A tyrosine on a strand of Antitoxin HicB, from Enterococcus faecium, is the landmark of this site: side chains from two helices of a 65-residue minibinder gather around it. Every structure and every effect on binding described here is predicted by computation, not measured.

Target sequence: MKYFFCAVFEWKGNEYAVKFPDFPDLYTHGETLEDAFEMAQEVLEGYLVLLELQEKEIPSPTPVQELNARIKRSENVNLFVVKANTKVAKARNKQNYDRKSVTVEHYLNVLAAEENINLSKALNDLLREKLI

Starting binder: SPALYYFRGLLKSAIYQGKIPQLAEHVARIFTKKDKEEALEYVKEQAKTDPKNREALEKLIKLLQ

Structure prediction before any mutation:
């Protein structure tokens, strides 16, 4: 299921501290904005997966407009929307492969065979690059 | 397990930010008995293999019991 929750990112001078207004016990950090954002997505997804598996209620996201009025923003304190996808998070924790039929151009298939390219590995590497 | 994966992520930040008591309270409130036992076993193993963070991990072990 897809979710969107706001997170507060505070630059502490050497790292970002991240907290979630809708989830008081949920926090993370990162040395860069990119790291902090990745960690924010991971902890949010992990918590939401846990709530779904336990069949617990998930609060409605507080609207950005309401949070903007309530949270004092500054040069070092910013509000960002964090996306979570619990289907993807659950799939990531499983070591399963699906069988798929694909059409490969004959010329490329011959070249791949000559180079001993593992087509399954190549496809998965490309999908990870494009989607993750 | 999904609970253990989530716990491992929070544990890193709790150690770094000095939030071990808050993590213990969160686990006590949210985790099932089974998930708490898994988290406790994980922390016990980490305390054996991570001497840098042993003091924080041992404090967490006491709080999770």

That tyrosine is the target's Tyr27, and a nearby target helix offers Tyr47 and Leu50. All mutations are in the binder. Each variant is made from the baseline, initially the starting design, and its mutations carry forward only if it ranks higher.

Alanine 3 to isoleucine with arginine 29 to glutamate ranks lower. In the baseline, Ala3 rests on the target's Leu50 and Arg29 forms a salt bridge with its Asp25. The variant cannot be placed reliably, so repulsion between the two acids is only a plausible contributor.

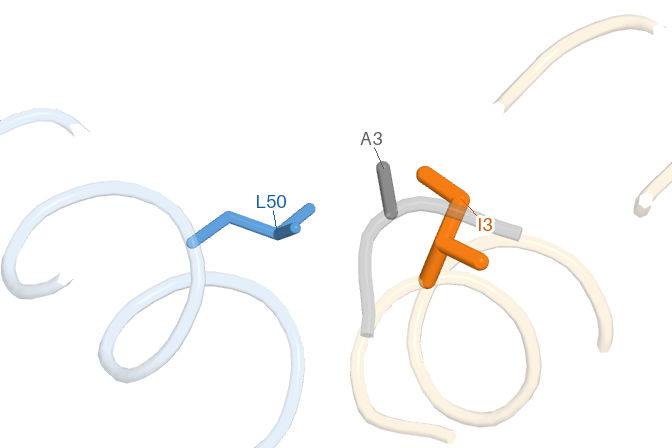
Alanine 3 to isoleucine beside the target's Leu50, with the old side chain gray, the new one orange and the target blue. Here and below, any dashes link polar atoms that lie close in one sampled model; the text counts only contacts that most of the models share.

Alanine 3 to methionine with lysine 19 to valine ranks far lower. The original residues lie against the target's Leu50 and Tyr27, respectively. No dependable complex emerges to show whether added bulk or lost reach matters more.

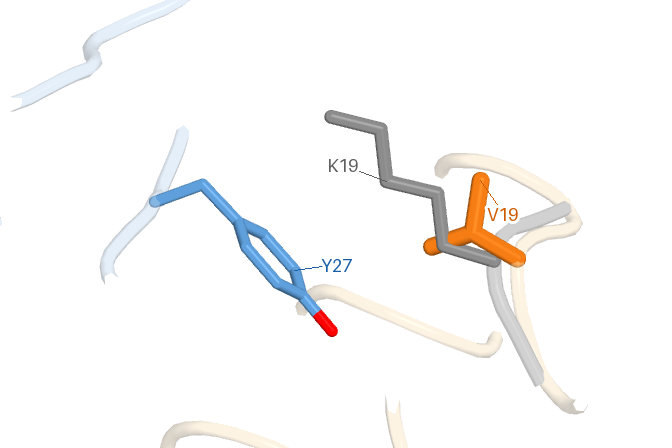
Lysine 19 to valine near the target's Tyr27, overlaid on the baseline pose.

Tyrosine 16 to arginine with isoleucine 30 to threonine ranks about level with the baseline. Arg16 still lies against the target's Glu15 and His29, exchanging a hydrogen bond to Glu15 for a salt bridge. Thr30 preserves the contact with the target's Tyr47 and the backbone hydrogen bond to Gln54. Neither mutation is kept.

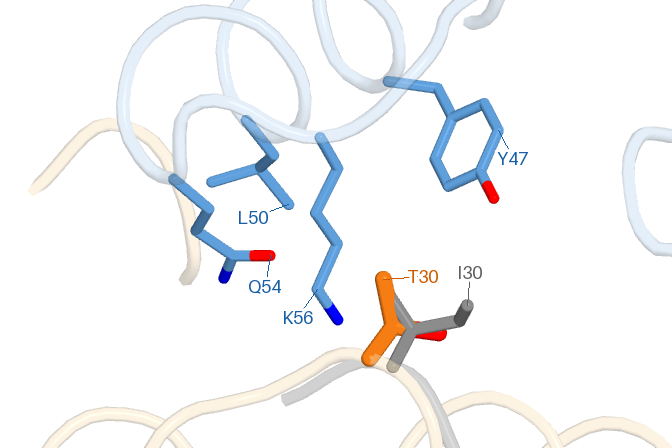
Isoleucine 30 to threonine among the target's Tyr47, Leu50, Gln54 and Lys56.

With arginine 29 to leucine and phenylalanine 31 to valine, the design is much less likely to bind, by the model. Leucine cannot form the salt bridge to the target's Asp25, and valine offers its Leu50 less surface than phenylalanine does. Either loss could matter, but the bound arrangement is uncertain.

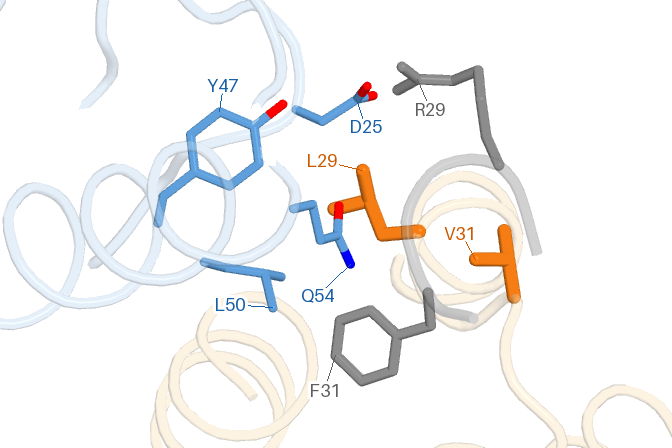
Arginine 29 to leucine and phenylalanine 31 to valine, superimposed on the baseline pose, with the target's Asp25, Tyr47, Leu50 and Gln54.

Alanine 14 to methionine, on its own, ranks far lower. The alanine methyl sits against the target's Tyr27, and the variant finds no convincing fit. There is probably too little room here for a long side chain.

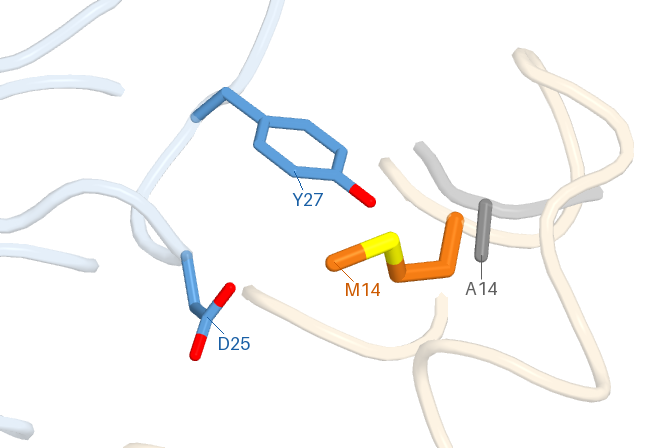
Alanine 14 to methionine beside the target's Asp25 and Tyr27.

Changing tyrosine 6 to leucine and threonine 32 to histidine lowers the rank. Tyr6 spreads across the target's Leu26, Gly46, Tyr47 and Leu50, whereas Thr32, in a loop, only grazes its Gln54. Losing the broad ring seems the likelier cause, though the mutations are not separated and the new contacts are unclear.

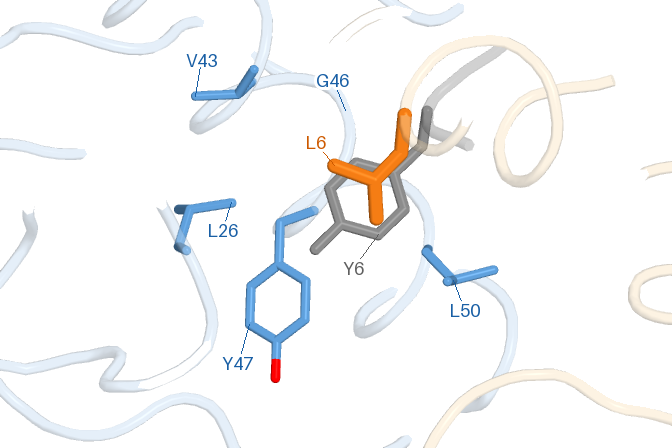
Tyrosine 6 to leucine among the target's Leu26, Val43, Gly46, Tyr47 and Leu50.

Serine 13 to glutamine ranks far below the baseline. Serine nestles against the target's Tyr27 and Thr28 and hydrogen bonds to Thr28 and His29. The variant has no trustworthy placement; glutamine is also polar, but may be too long to make those bonds.

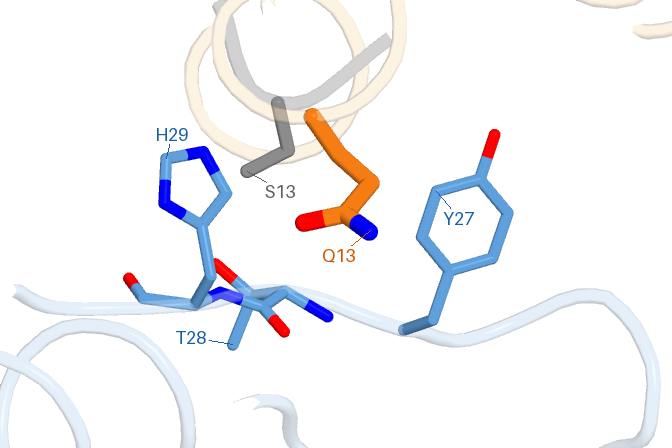
Serine 13 to glutamine at the target's Tyr27, Thr28 and His29.

Lysine 19 to phenylalanine with isoleucine 30 to threonine leaves the rank essentially unchanged. Phenylalanine meets the target's Tyr27 as lysine does, suggesting that this contact needs no charge. Thr30 again holds on to the target's Tyr47 and Gln54, and the baseline stands.

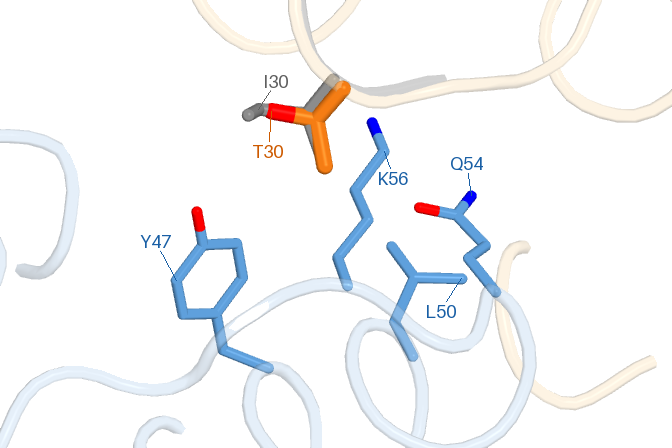
Isoleucine 30 to threonine near the target's Tyr47, Leu50, Gln54 and Lys56.

Glutamine 17 to glutamate with lysine 19 to proline makes binding much less likely, by the model. Gln17 hydrogen bonds to the backbone of the target's Thr28, and Lys19 leans on its Tyr27. Glutamate lacks the amide donor and proline may distort the binder's second helix, but no reliable structure tests either idea.

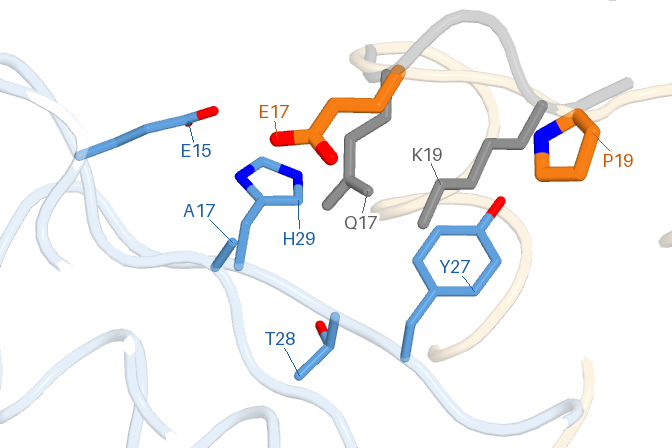
Glutamine 17 to glutamate and lysine 19 to proline, with the target's Glu15, Ala17, Tyr27, Thr28 and His29.

Proline 2 to arginine with lysine 19 to alanine ranks lower. Pro2 touches the target's Leu53, a nonpolar partner that may suit arginine poorly, while alanine may fall short of its Tyr27. The complex is too uncertain to tell.

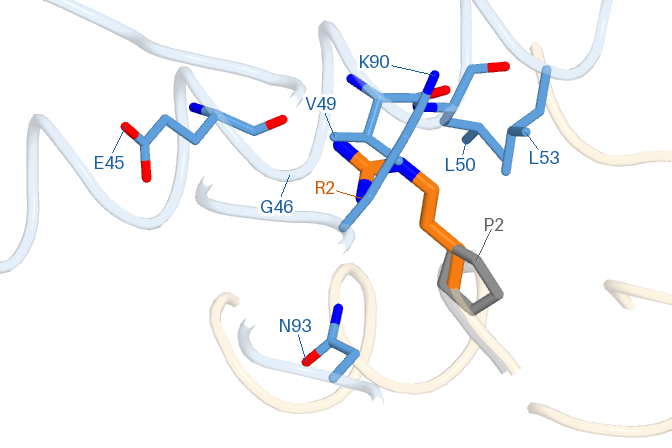
Proline 2 to arginine, overlaid on the baseline pose, near the target's Val49, Leu50, Leu53 and Asn93.

A variant carrying tyrosine 16 to lysine and alanine 39 to isoleucine is less likely to bind, by the model. Tyr16 engages the target's Glu15 and His29, while Ala39, on the binder's third helix, makes no lasting contact with the target. With no credible placement for the variant, the contacts leave the drop unexplained.

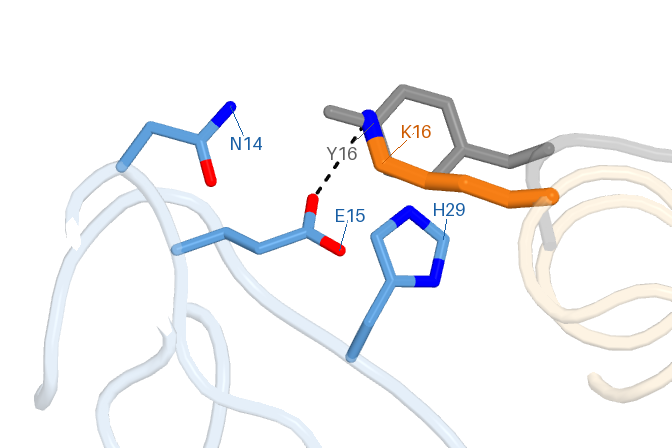
Tyrosine 16 to lysine beside the target's Asn14, Glu15 and His29.

Alanine 3 to serine with arginine 29 to leucine ranks far lower. Serine would bring a hydroxyl to the target's nonpolar Leu50, and the salt bridge to its Asp25 is again impossible. The new contacts are unresolved, but both variants with Leu29 fall steeply, which points to that bridge.

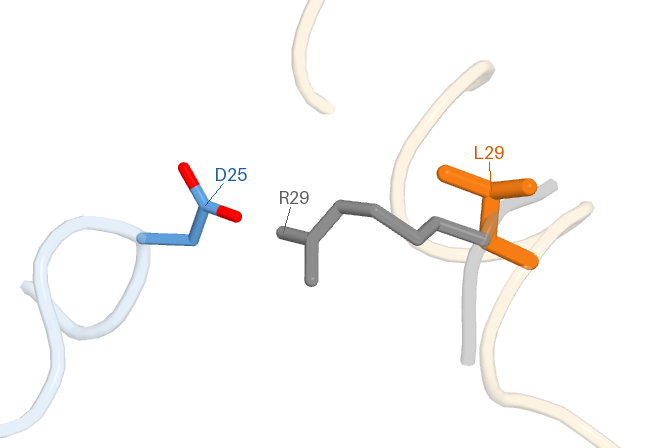
Arginine 29 to leucine opposite the target's Asp25.

Together, alanine 14 to glutamine and arginine 29 to lysine rank far below the baseline. Lysine keeps the charge that pairs with the target's Asp25, though with less reach, and glutamine may crowd its Tyr27, as suspected for methionine. No firm structure separates these explanations.

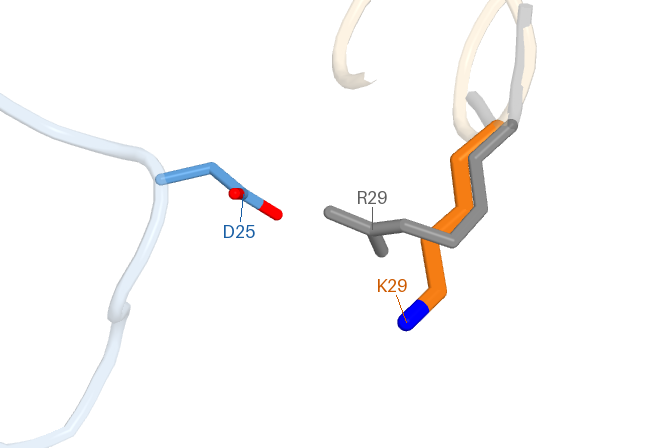
Arginine 29 to lysine, superimposed on the baseline pose, beside the target's Asp25.

Glutamine 17 to methionine with isoleucine 30 to leucine ranks higher and becomes the baseline. Met17 gives up the backbone hydrogen bond and only brushes the target's Ala17, Tyr27, Thr28 and His29, so losing that bond is unlikely by itself to explain the earlier glutamate result. Leu30 retains the contacts with the target's Tyr47 and Gln54 and adds Leu50. Extra nonpolar packing may explain the gain, though neither mutation is tested alone.

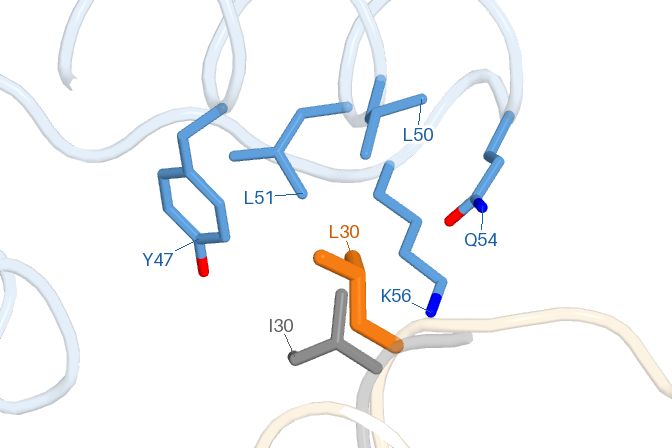
Isoleucine 30 to leucine among the target's Tyr47, Leu50, Leu51, Gln54 and Lys56.

Tyrosine 16 to histidine makes the design more likely to bind, by the model, and is carried forward. Like tyrosine, histidine hydrogen bonds to the target's Glu15 and lies against Glu15 and His29. The smaller ring may fit more comfortably, but the unchanged contacts do not explain the gain.

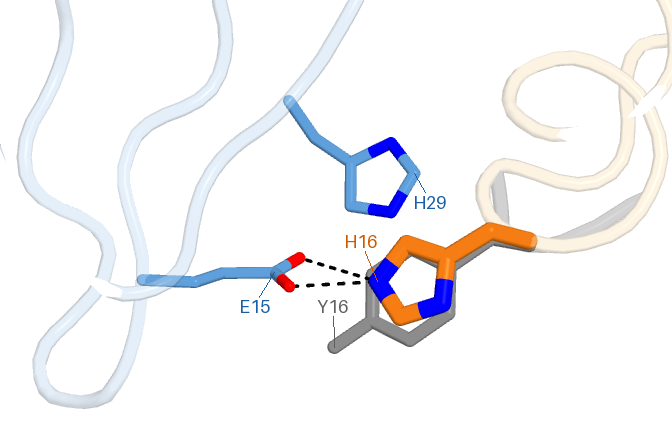
Tyrosine 16 to histidine beside the target's Glu15 and His29.

Glycine 9 to isoleucine with proline 21 to aspartate ranks higher, and both join the baseline. Where glycine has no lasting contact, Ile9 reaches the target's Glu42 and Val43. Position 21 has no steady target partner before or after. The new packing is the likelier cause, although an effect of aspartate on the binder's second helix cannot be excluded.

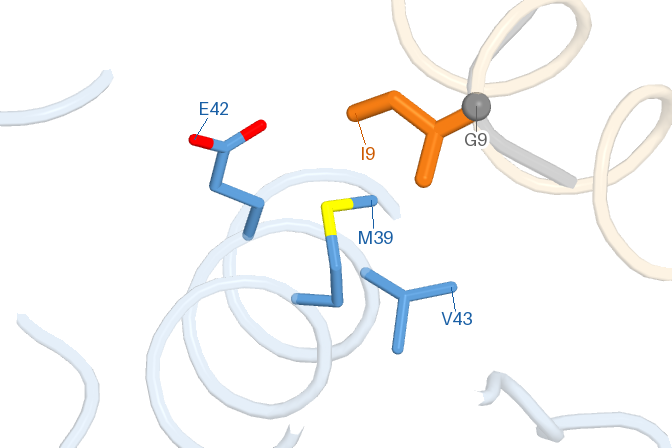
Glycine 9 to isoleucine near the target's Met39, Glu42 and Val43.

Alanine 3 to valine with lysine 12 to glycine ranks far lower. Position 3 still rests on the target's Leu50, and position 12 still only skims its His29. Elsewhere, Pro2 loses the target's Leu53 while Leu30 gains its Lys56. Valine may nudge the binder aside, or glycine may loosen its first helix.

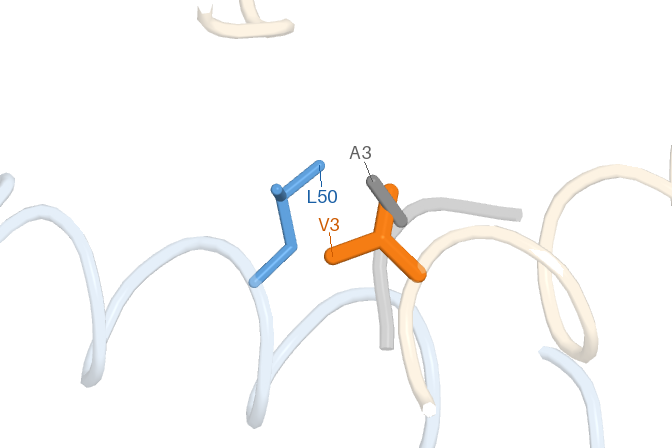
Alanine 3 to valine against the target's Leu50.

The best design combines glycine 9 to isoleucine, tyrosine 16 to histidine, glutamine 17 to methionine, proline 21 to aspartate and isoleucine 30 to leucine. It ranks far above the start, and its interface is predicted with confidence. In that complex, Met17 settles against the target's Tyr27 and the binder's Tyr5 hydrogen bonds to the target's Glu42.

Final binder: SPALYYFRILLKSAIHMGKIDQLAEHVARLFTKKDKEEALEYVKEQAKTDPKNREALEKLIKLLQ

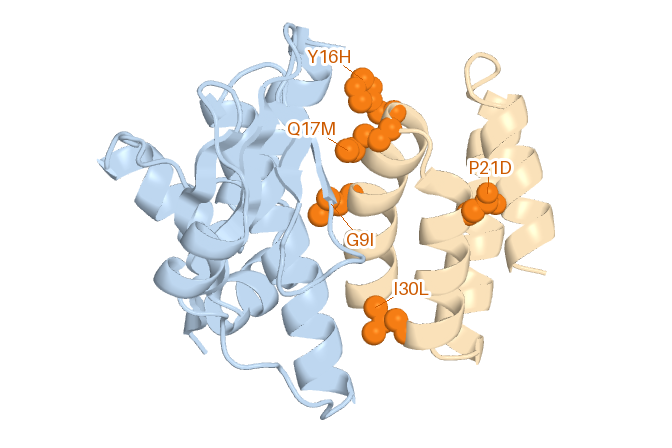
The whole final complex, with the target pale blue, the binder pale orange and the side chains that differ from the start as orange spheres.

The predictions favor a binder that covers both the target's Tyr27 strand and the neighboring helix. Against the strand, they favor small residues at binder positions 13 and 14, serine for its hydrogen bonds and alanine for its close fit, with Leu10, Met17 and a sizeable side chain at 19, lysine or phenylalanine, around the tyrosine. Histidine is preferred at 16, facing the target's Glu15 and His29. Against the helix, they favor the broad ring of Tyr6 and aliphatic side chains at 9 and 30, while Arg29 pairs with the target's Asp25 in a loop.

The clearest thing to avoid is a long side chain at binder position 13 or 14. Replacing Ala3, Tyr6 or Arg29, or putting valine, proline or alanine at 19, also accompanies lower ranks, though that evidence comes only from paired mutations.